Side-chain variants of a nanobody designed against DivK

The starting design is a nanobody (VHH) modelled against a largely helical face of the bacterial polar-differentiation response regulator DivK.

Target sequence: MRILIAEDHPDNREMLTRRLERRGYEVRCAENGAEAVDMAKESLPDLILMDISMPVMSGIEATKMLRQTPDTSAVKIVALTAHAMESARRECMEAGCDDFATKPVDFAGLIALIEKHAPVANRNV

Starting nanobody: EVQLVESGGGLVQPGRSLTLSCAASGFTVSTSFMGWYRQAPGKQRELVAAILPRLQFYIDSVRGRFTISRDNAKNSIYLQMNSLRPEDTALYYCARASRGSGSEGSQIYWGQGTQVTVSS

Folding the sequences together gives this model.
């Protein structure tokens, strides 16, 4: 399963990458929303972990771009947000995210969200 | 040194057209995220249109009226704005996103902005 992580903080990006790779996921990383959109267009991932609060292009803007582009419009996007408020959740879902998780990330919970949206799991359900 | 120089703003009547230009130096536009942002009085700066190596994006309120384009030979991007409305009145900024390096994260570089005013 191919995962694209969009996360601007180097330590978070490295930690998530290593832990996901240890579980057999194929991981690529983007440092901002513009890079995430470009990388997804170049090679479509199975799922994107999209940090919402990135400085160059927000995850909201990036999600909207991906949904408006036919080649990427169906990609699974799980938002990562520091804001647990209902307004933050609603904004992510209105932009087109498939799910969300709050930071700091509970890794076991994150794996559950990833597997919930996995292509093979969808076929088996 | 990265520089972005906008031009082409002005005062126009509703329904008219303008073309904004952004001349870039210090990087190659063809391999970069480039965008037009705008900031109306009392509002936050918003992305209006973007051009990436593989796609173009527009917000809904300008789709069909605005066209972003790139001229690699002139290392420039443009925003063709047709059927202008009073609500398009804003300071328009050219923007470039860079990839982060080492311990530094990604950055966005802004031009100085060019004013577009649409009124009778």
């Amino acid at each position: 399963m191919r995962i694209l992580i969009a996360e601007d903080h180097p330590d978070n990006r490295e930690m998530l990458t290593r832990r996901l790779e240890r579980r057999g996921y194929e991981v690529r990383c983007a440092e901002n929303g513009a890079e995430a959109v470009d990388m997804a267009k170049e090679s479509l991932p199975d799922l994107i972990l999209m940090d919402i609060s990135m400085p160059v292009m927000s995850g909201i803007e990036a999600t909207k771009m991906l949904r408006q582009t036919p080649d990427t419009s169906a990609v699974k996007i799980v938002a990562l947000t520091a804001h647990a408020m209902e307004s933050a959740r609603r904004e992510c879902m209105e932009a087109g995210c498939d799910d969300f998780a709050t930071k700091p990330v509970d890794f076991a919970g994150l794996i559950a969200l990833i597997e919930k949206h996995a292509p093979v799991a969808n076929r088996n359900v | 040194e990265v520089q972005l120089v906008e031009s082409g703003g002005g005062l126009v009547q509703p329904g008219r057209s303008l073309t904004l230009s952004c001349a870039a130096s210090g990087f190659t536009v063809s391999t970069s995220f480039m965008g037009w942002y705008r900031q109306a009085p009392g509002k936050q700066r918003e992305l209006v249109a973007a051009i990436l190596p593989r796609l173009q994006f527009y917000i809904d309120s300008v789709r069909g009226r605005f066209t972003i384009s790139r001229d690699n030979a002139k290392n420039s991007i443009y925003l063709q704005m047709n059927s202008l409305r009073p609500e398009d009145t804003a300071l328009y900024y050219c923007a470039r996103a860079s990839r982060g390096s080492g311990s530094e994260g990604s950055q966005i570089y802004w031009g100085q902005g060019t004013q577009v005013t649409v009124s009778s």

Residues are numbered sequentially along each chain, not by an antibody scheme. The binder's Phe33 in CDR1 and Leu52, Leu55 and Phe57 in CDR2 cover a hydrophobic patch formed by target Ala34, Val37, Met57 and Met65. CDR3 reaches target Glu31, Asn32, Glu35 and Val56, while the framework touches target Glu61 and Gln68. All structures, and every verdict on binding, come from computation rather than measurement. Each step modifies the best design so far, called the current lead.

1. With aspartate in place of Arg54 (CDR2) and alanine in place of Ser106 (CDR3), the complex is predicted to be tighter than the starting one. Arg54 lies against target Lys41 and Glu42, whereas aspartate forms a salt bridge with Lys41, plausibly a better match of charges. Ala106 rests on target Glu31, giving up the serine's hydrogen bond to Asn32 and its contact with Val56. Neither swap can be credited alone, and both are carried forward.

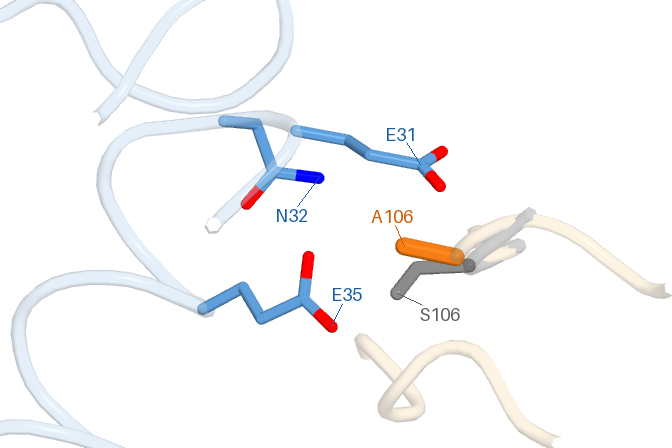
Alanine in place of Ser106 near target Glu31, Asn32 and Glu35, with the old side chain gray, the new one orange and target residues blue. The close-ups each come from a single predicted structure, whose polar contacts are dashed; the discussion ignores those that don't recur across predictions.

2. Glutamine in place of Phe57 (CDR2) is predicted to hinder binding severely. In the current lead, the ring lies against target Glu61, Lys64 and Met65, but the variant cannot be placed reliably. A polar amide probably substitutes poorly for a broad hydrophobic face. Phe57 stays.

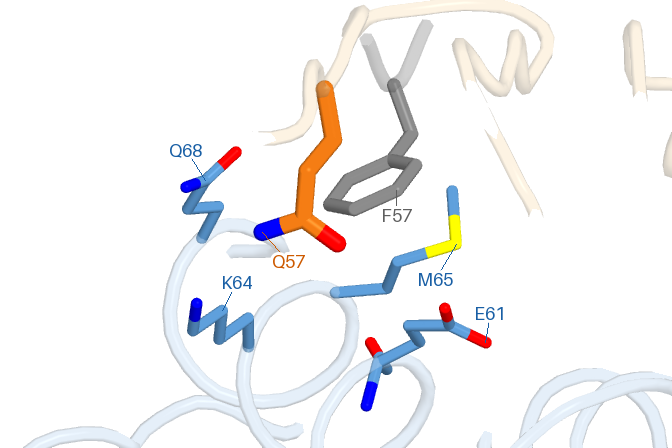
Glutamine in place of Phe57, beside target Glu61, Lys64, Met65 and Gln68.

3. Carrying alanine in place of Phe57, the binder is expected to bind far worse than the current lead. Again no dependable arrangement emerges, and the swap is dropped. Alanine is nonpolar but small, which suggests that covering target Met65 and its neighbours also takes bulk.

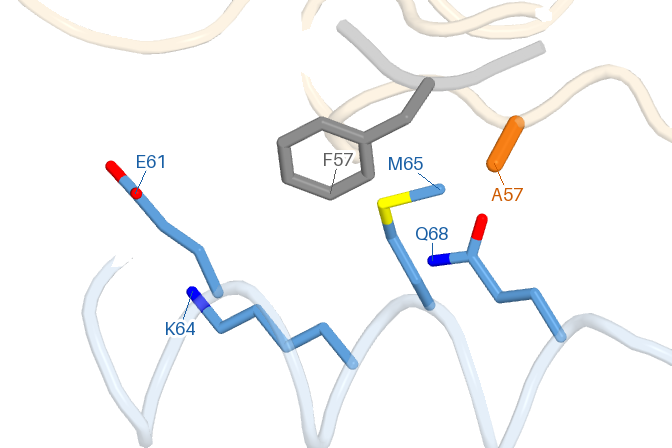
Alanine in place of Phe57, beside target Glu61, Lys64, Met65 and Gln68.

4. With tyrosine in place of Arg99 (CDR3), the modelled association seems to deteriorate sharply. The current lead's arginine runs along target Glu35, Asp38 and Met39 and forms salt bridges with Asp38 and Glu42. The variant's position is uncertain, perhaps because a neutral ring cannot complement this acidic cluster. Arg99 is kept.

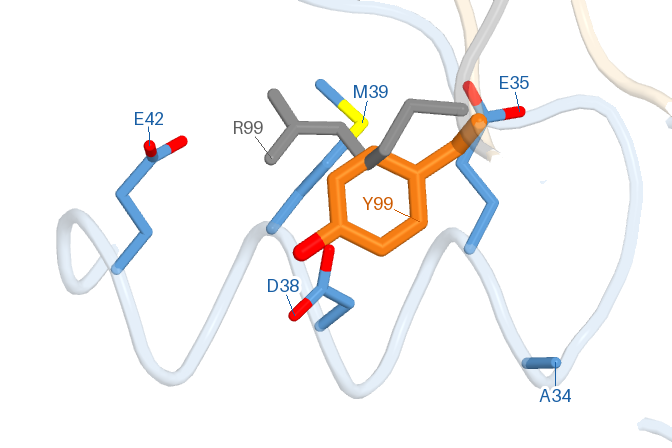
Tyrosine in place of Arg99, near target Glu35, Asp38, Met39 and Glu42.

5. The complex with histidine in place of Ala106 is predicted to be much weaker than that of the current lead. Alanine sits against target Glu31, and the larger ring may not fit there, although the variant yields no trustworthy structure to confirm this. Alanine remains.

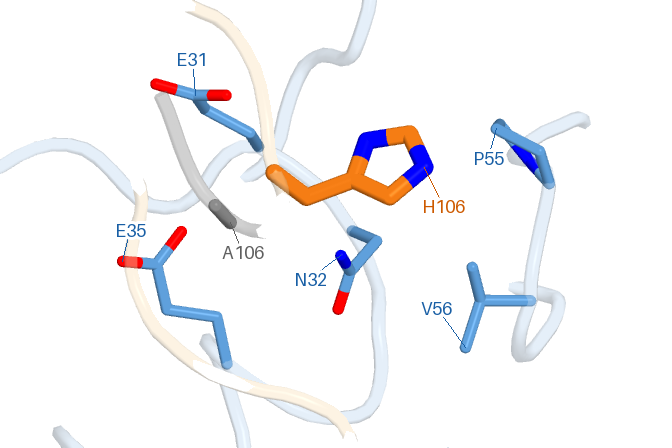
Histidine in place of Ala106, near target Glu31, Asn32, Glu35 and Val56.

6. Tyrosine in place of Phe57, together with threonine in place of Ile108 (CDR3), is computed to be roughly binding-neutral. Tyrosine still meets target Lys64 and Met65, though no longer Glu61, and threonine touches target Val56 as isoleucine does. Preserving the aromatic ring and the branched shape apparently suffices. The current lead is unchanged.

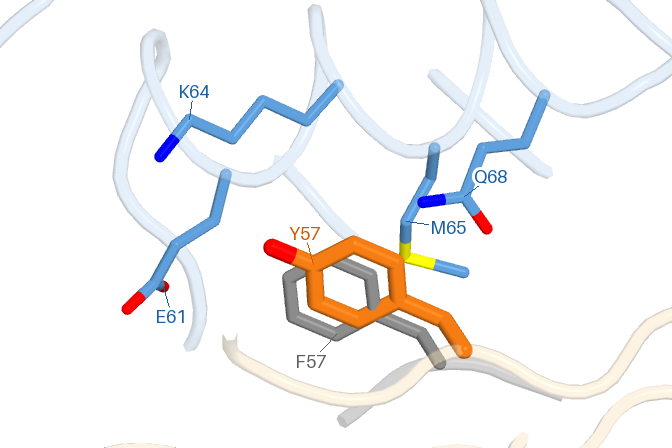
Tyrosine in place of Phe57, beside target Glu61, Lys64, Met65 and Gln68.

7. Carrying valine in place of Leu55 (CDR2), the binder is predicted to bind better than the current lead. Valine keeps the leucine's contact with target Met65 and adds Thr69, while binder Leu52 also comes to rest on Met65. The gain may reflect how the loop settles more than a need for a shorter side chain. Val55 is carried forward.

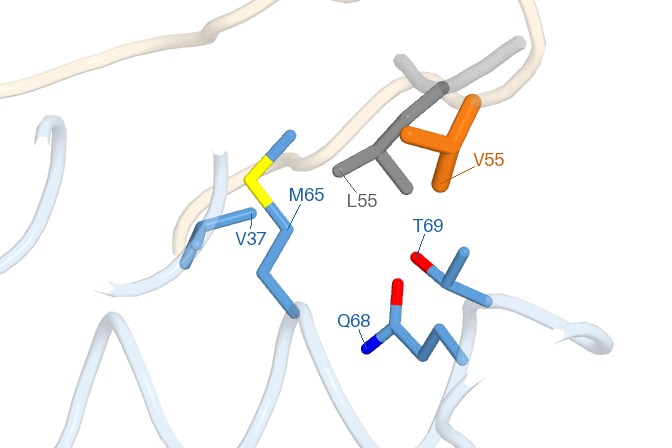
Valine in place of Leu55, near target Val37, Met65, Gln68 and Thr69.

8. With serine in place of Arg99, the computed association seems to weaken greatly. Arginine bridges to target Asp38 and Glu42, despite the like charge of target Arg28 nearby. Serine has neither the reach nor the charge, which may be why no convincing complex is obtained. The swap is discarded.

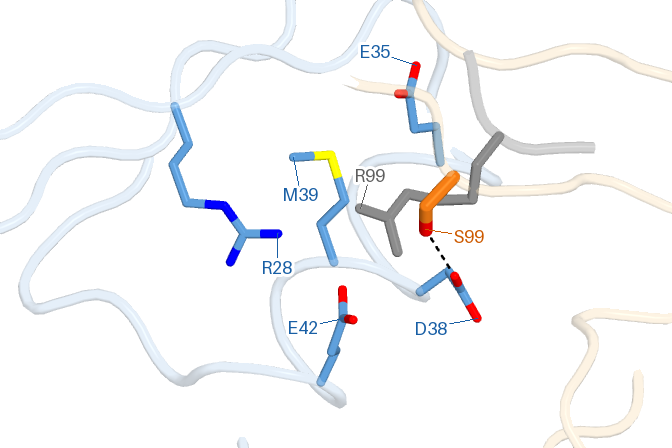
Serine in place of Arg99, near target Arg28, Glu35, Asp38 and Glu42.

9. The variant with asparagine in place of Arg99 and histidine in place of Gly100 is predicted to bind far less tightly than the current lead. Its placement is unresolved. The swaps remove both the arginine's charge and a flexible CDR3 glycine whose backbone hydrogen-bonds to target Glu35. Losing arginine could explain the result alone, so the histidine's effect is unknown. Neither is kept.

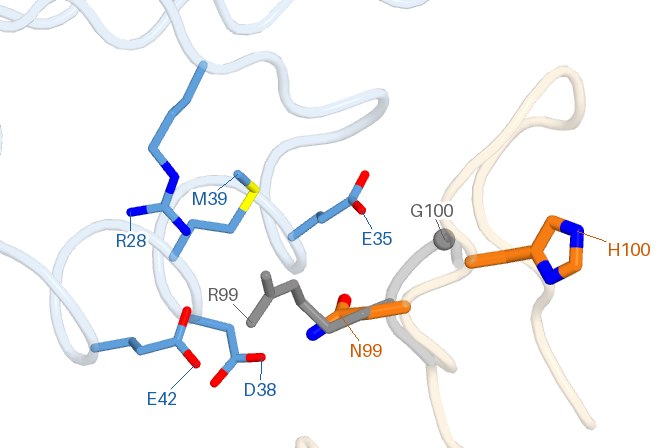
Asparagine in place of Arg99 and histidine in place of Gly100, near target Glu35, Asp38 and Glu42.

10. Proline in place of Ile108 is expected to hinder binding badly. Isoleucine leans on target Val56, whereas the variant finds no well-defined seat. Since threonine is tolerated in step 6, proline's constraint on the CDR3 backbone is a likely cause. Ile108 stays.

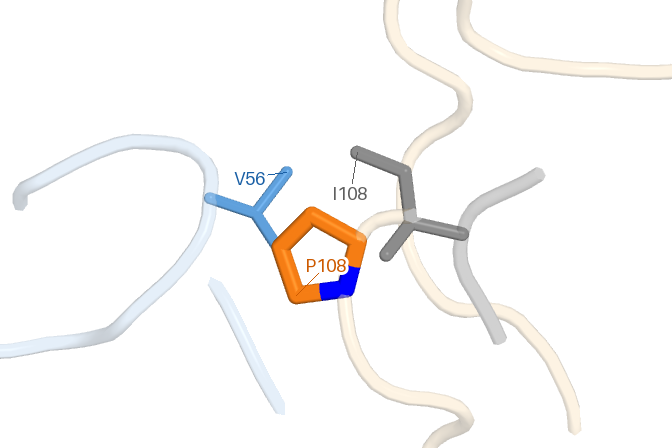
Proline in place of Ile108, beside target Val56.

11. Carrying proline in place of Phe33 (CDR1), the binder is modelled as binding far worse than the current lead. The ring spans target Ala34, Met57 and Met65, and the variant cannot be positioned with any assurance. Lost hydrophobic contact, a distorted backbone or both may be responsible. Phe33 is retained.

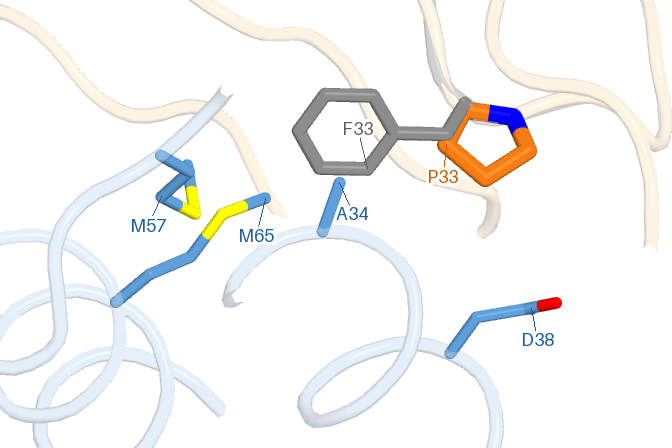
Proline in place of Phe33, near target Ala34, Asp38, Met57 and Met65.

12. With arginine in place of Pro53 (CDR2), the predicted association seems to improve. Proline has no consistent partner in the current lead, while arginine lies along target Lys41, presumably through their hydrocarbon stems, as both are positive. Binder Leu47 and Phe57 gain contact with target Met57, and binder Leu52 trades target Lys41 and Met65 for Asp38. This variant becomes the current lead.

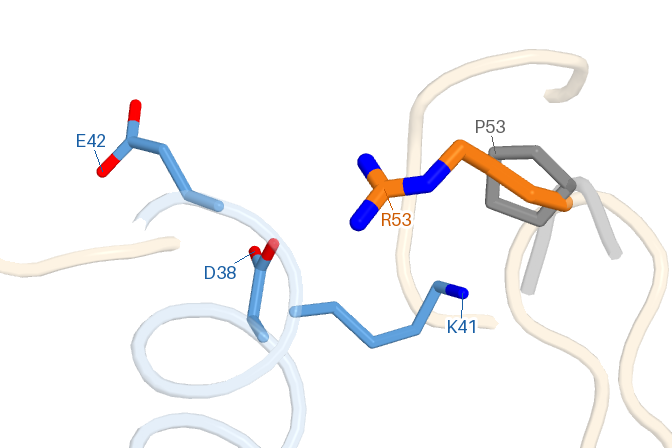
Arginine in place of Pro53, near target Asp38, Lys41 and Glu42.

13. The complex with threonine in place of Leu52 (CDR2) is computed to be much looser than that of the current lead. Leucine covers target Val37 and Asp38, whereas threonine touches Ala34 and hydrogen-bonds to Asp38. The binder shifts, its Asp54 nears the like-charged target Asp38, and its framework Tyr37 and Leu47 leave target Val56 and Met57. New hydrogen bonds apparently do not repay these costs, and Leu52 stays.

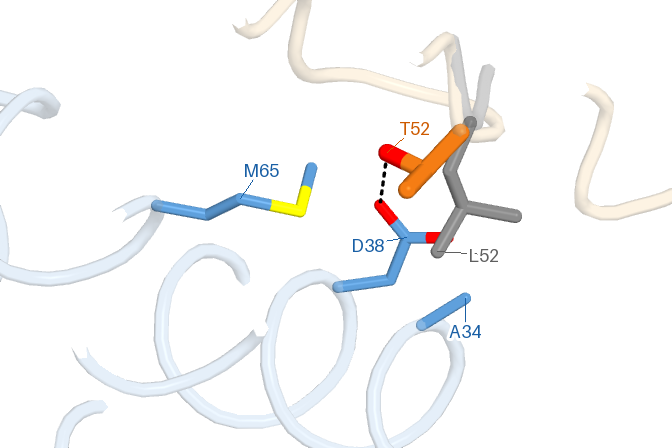
Threonine in place of Leu52, near target Ala34, Asp38 and Met65.

14. Tyrosine in place of Leu52, paired with histidine in place of Arg53, is predicted to hinder binding greatly. Tyrosine hydrogen-bonds to target Asp38 and touches Lys41 but leaves Val37, while histidine keeps the Lys41 contact. The binder moves, and its Arg99 no longer rests against target Asp38. A poor fit at position 52 would agree with step 13, though the swaps are not separated. Both are dropped.

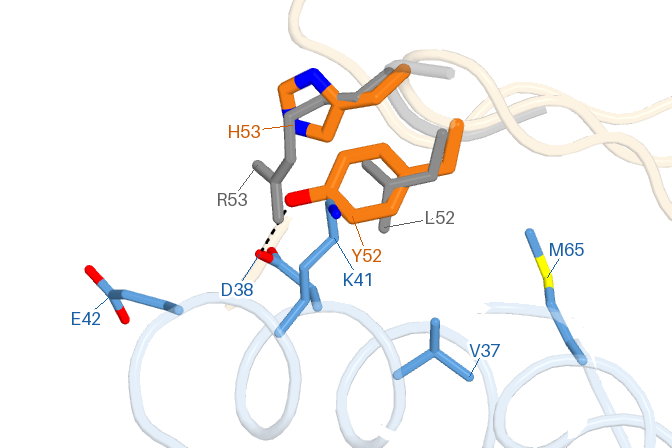
Tyrosine in place of Leu52 and histidine in place of Arg53, near target Val37, Asp38 and Lys41.

15. Carrying leucine in place of Phe33 and proline in place of Arg53, the binder is expected to bind much worse than the current lead. Leucine keeps target Ala34 and Met65 but misses Met57, and proline gives up target Lys41. Binder Leu52 also slides from target Val37 and Asp38 to Lys41 and Met65. Reversing step 12 probably accounts for part of the loss. The current lead stands.

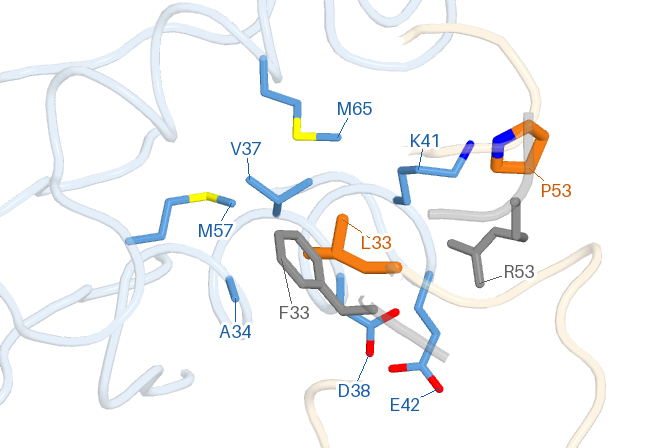
Leucine in place of Phe33 and proline in place of Arg53, near target Ala34, Lys41, Met57 and Met65.

16. With glutamine in place of Arg53 and leucine in place of Val55, the modelled association seems to strengthen. Both positions keep their target partners, Lys41 for the first and Met65 and Thr69 for the second. Binder Phe33 gains target Val37 and binder Leu52 regains Lys41, although binder Asp60 loses a salt bridge to target Lys64 and binder Asp54 approaches target Asp71. Removing a positive charge beside Lys41 may help, but neither swap is isolated here. Both are carried forward.

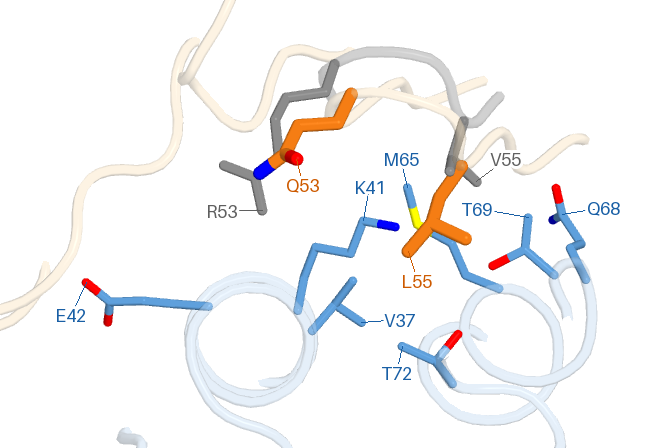
Glutamine in place of Arg53 and leucine in place of Val55, near target Val37, Lys41, Met65 and Thr69.

17. With leucine in place of Phe33 as the only swap, the complex is predicted to be far less tight than that of the current lead. Leucine retains target Ala34 and Val37 but loses Met57 and Met65, and binder Phe57 also parts from Met57. Hydrophobicity alone seems insufficient without the ring's breadth. Phe33 stays.

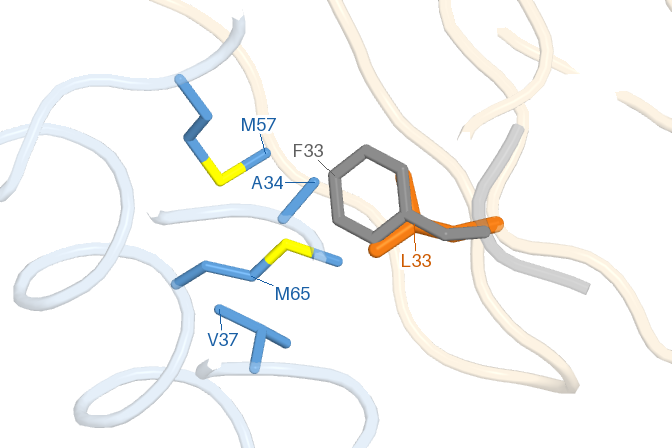
Leucine in place of Phe33, near target Ala34, Val37, Met57 and Met65.

The best design overall is that of step 16, which is predicted to bind far better than the start and has a confidently modelled interface. It carries glutamine in place of Pro53, aspartate in place of Arg54 and alanine in place of Ser106.

Final nanobody: EVQLVESGGGLVQPGRSLTLSCAASGFTVSTSFMGWYRQAPGKQRELVAAILQDLQFYIDSVRGRFTISRDNAKNSIYLQMNSLRPEDTALYYCARASRGSGSEGAQIYWGQGTQVTVSS

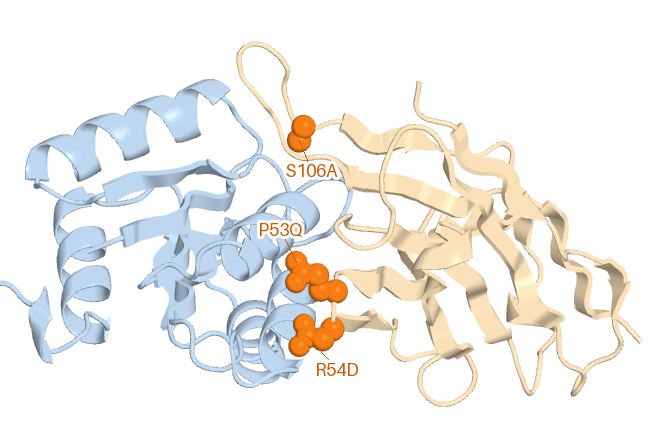
The final complex, with the target pale blue, the binder pale orange and side chains that differ from the start as orange spheres.

The predictions favor a binder that covers DivK's hydrophobic patch, around Val37, Met57 and Met65, with Phe33, Leu52 and an aromatic ring at position 57, supported by leucine or valine at 55. At the charged rim they favor Arg99 against target Glu35, Asp38 and Glu42. Gln53 and Asp54 beside target Lys41, and a small Ala106 beside target Glu31, also appear suitable, although each is introduced alongside another swap. The predictions argue against losing either ring, neutralizing position 99, placing polar side chains at 52 or a bulky one at 106, and using proline at 33, 53 or 108.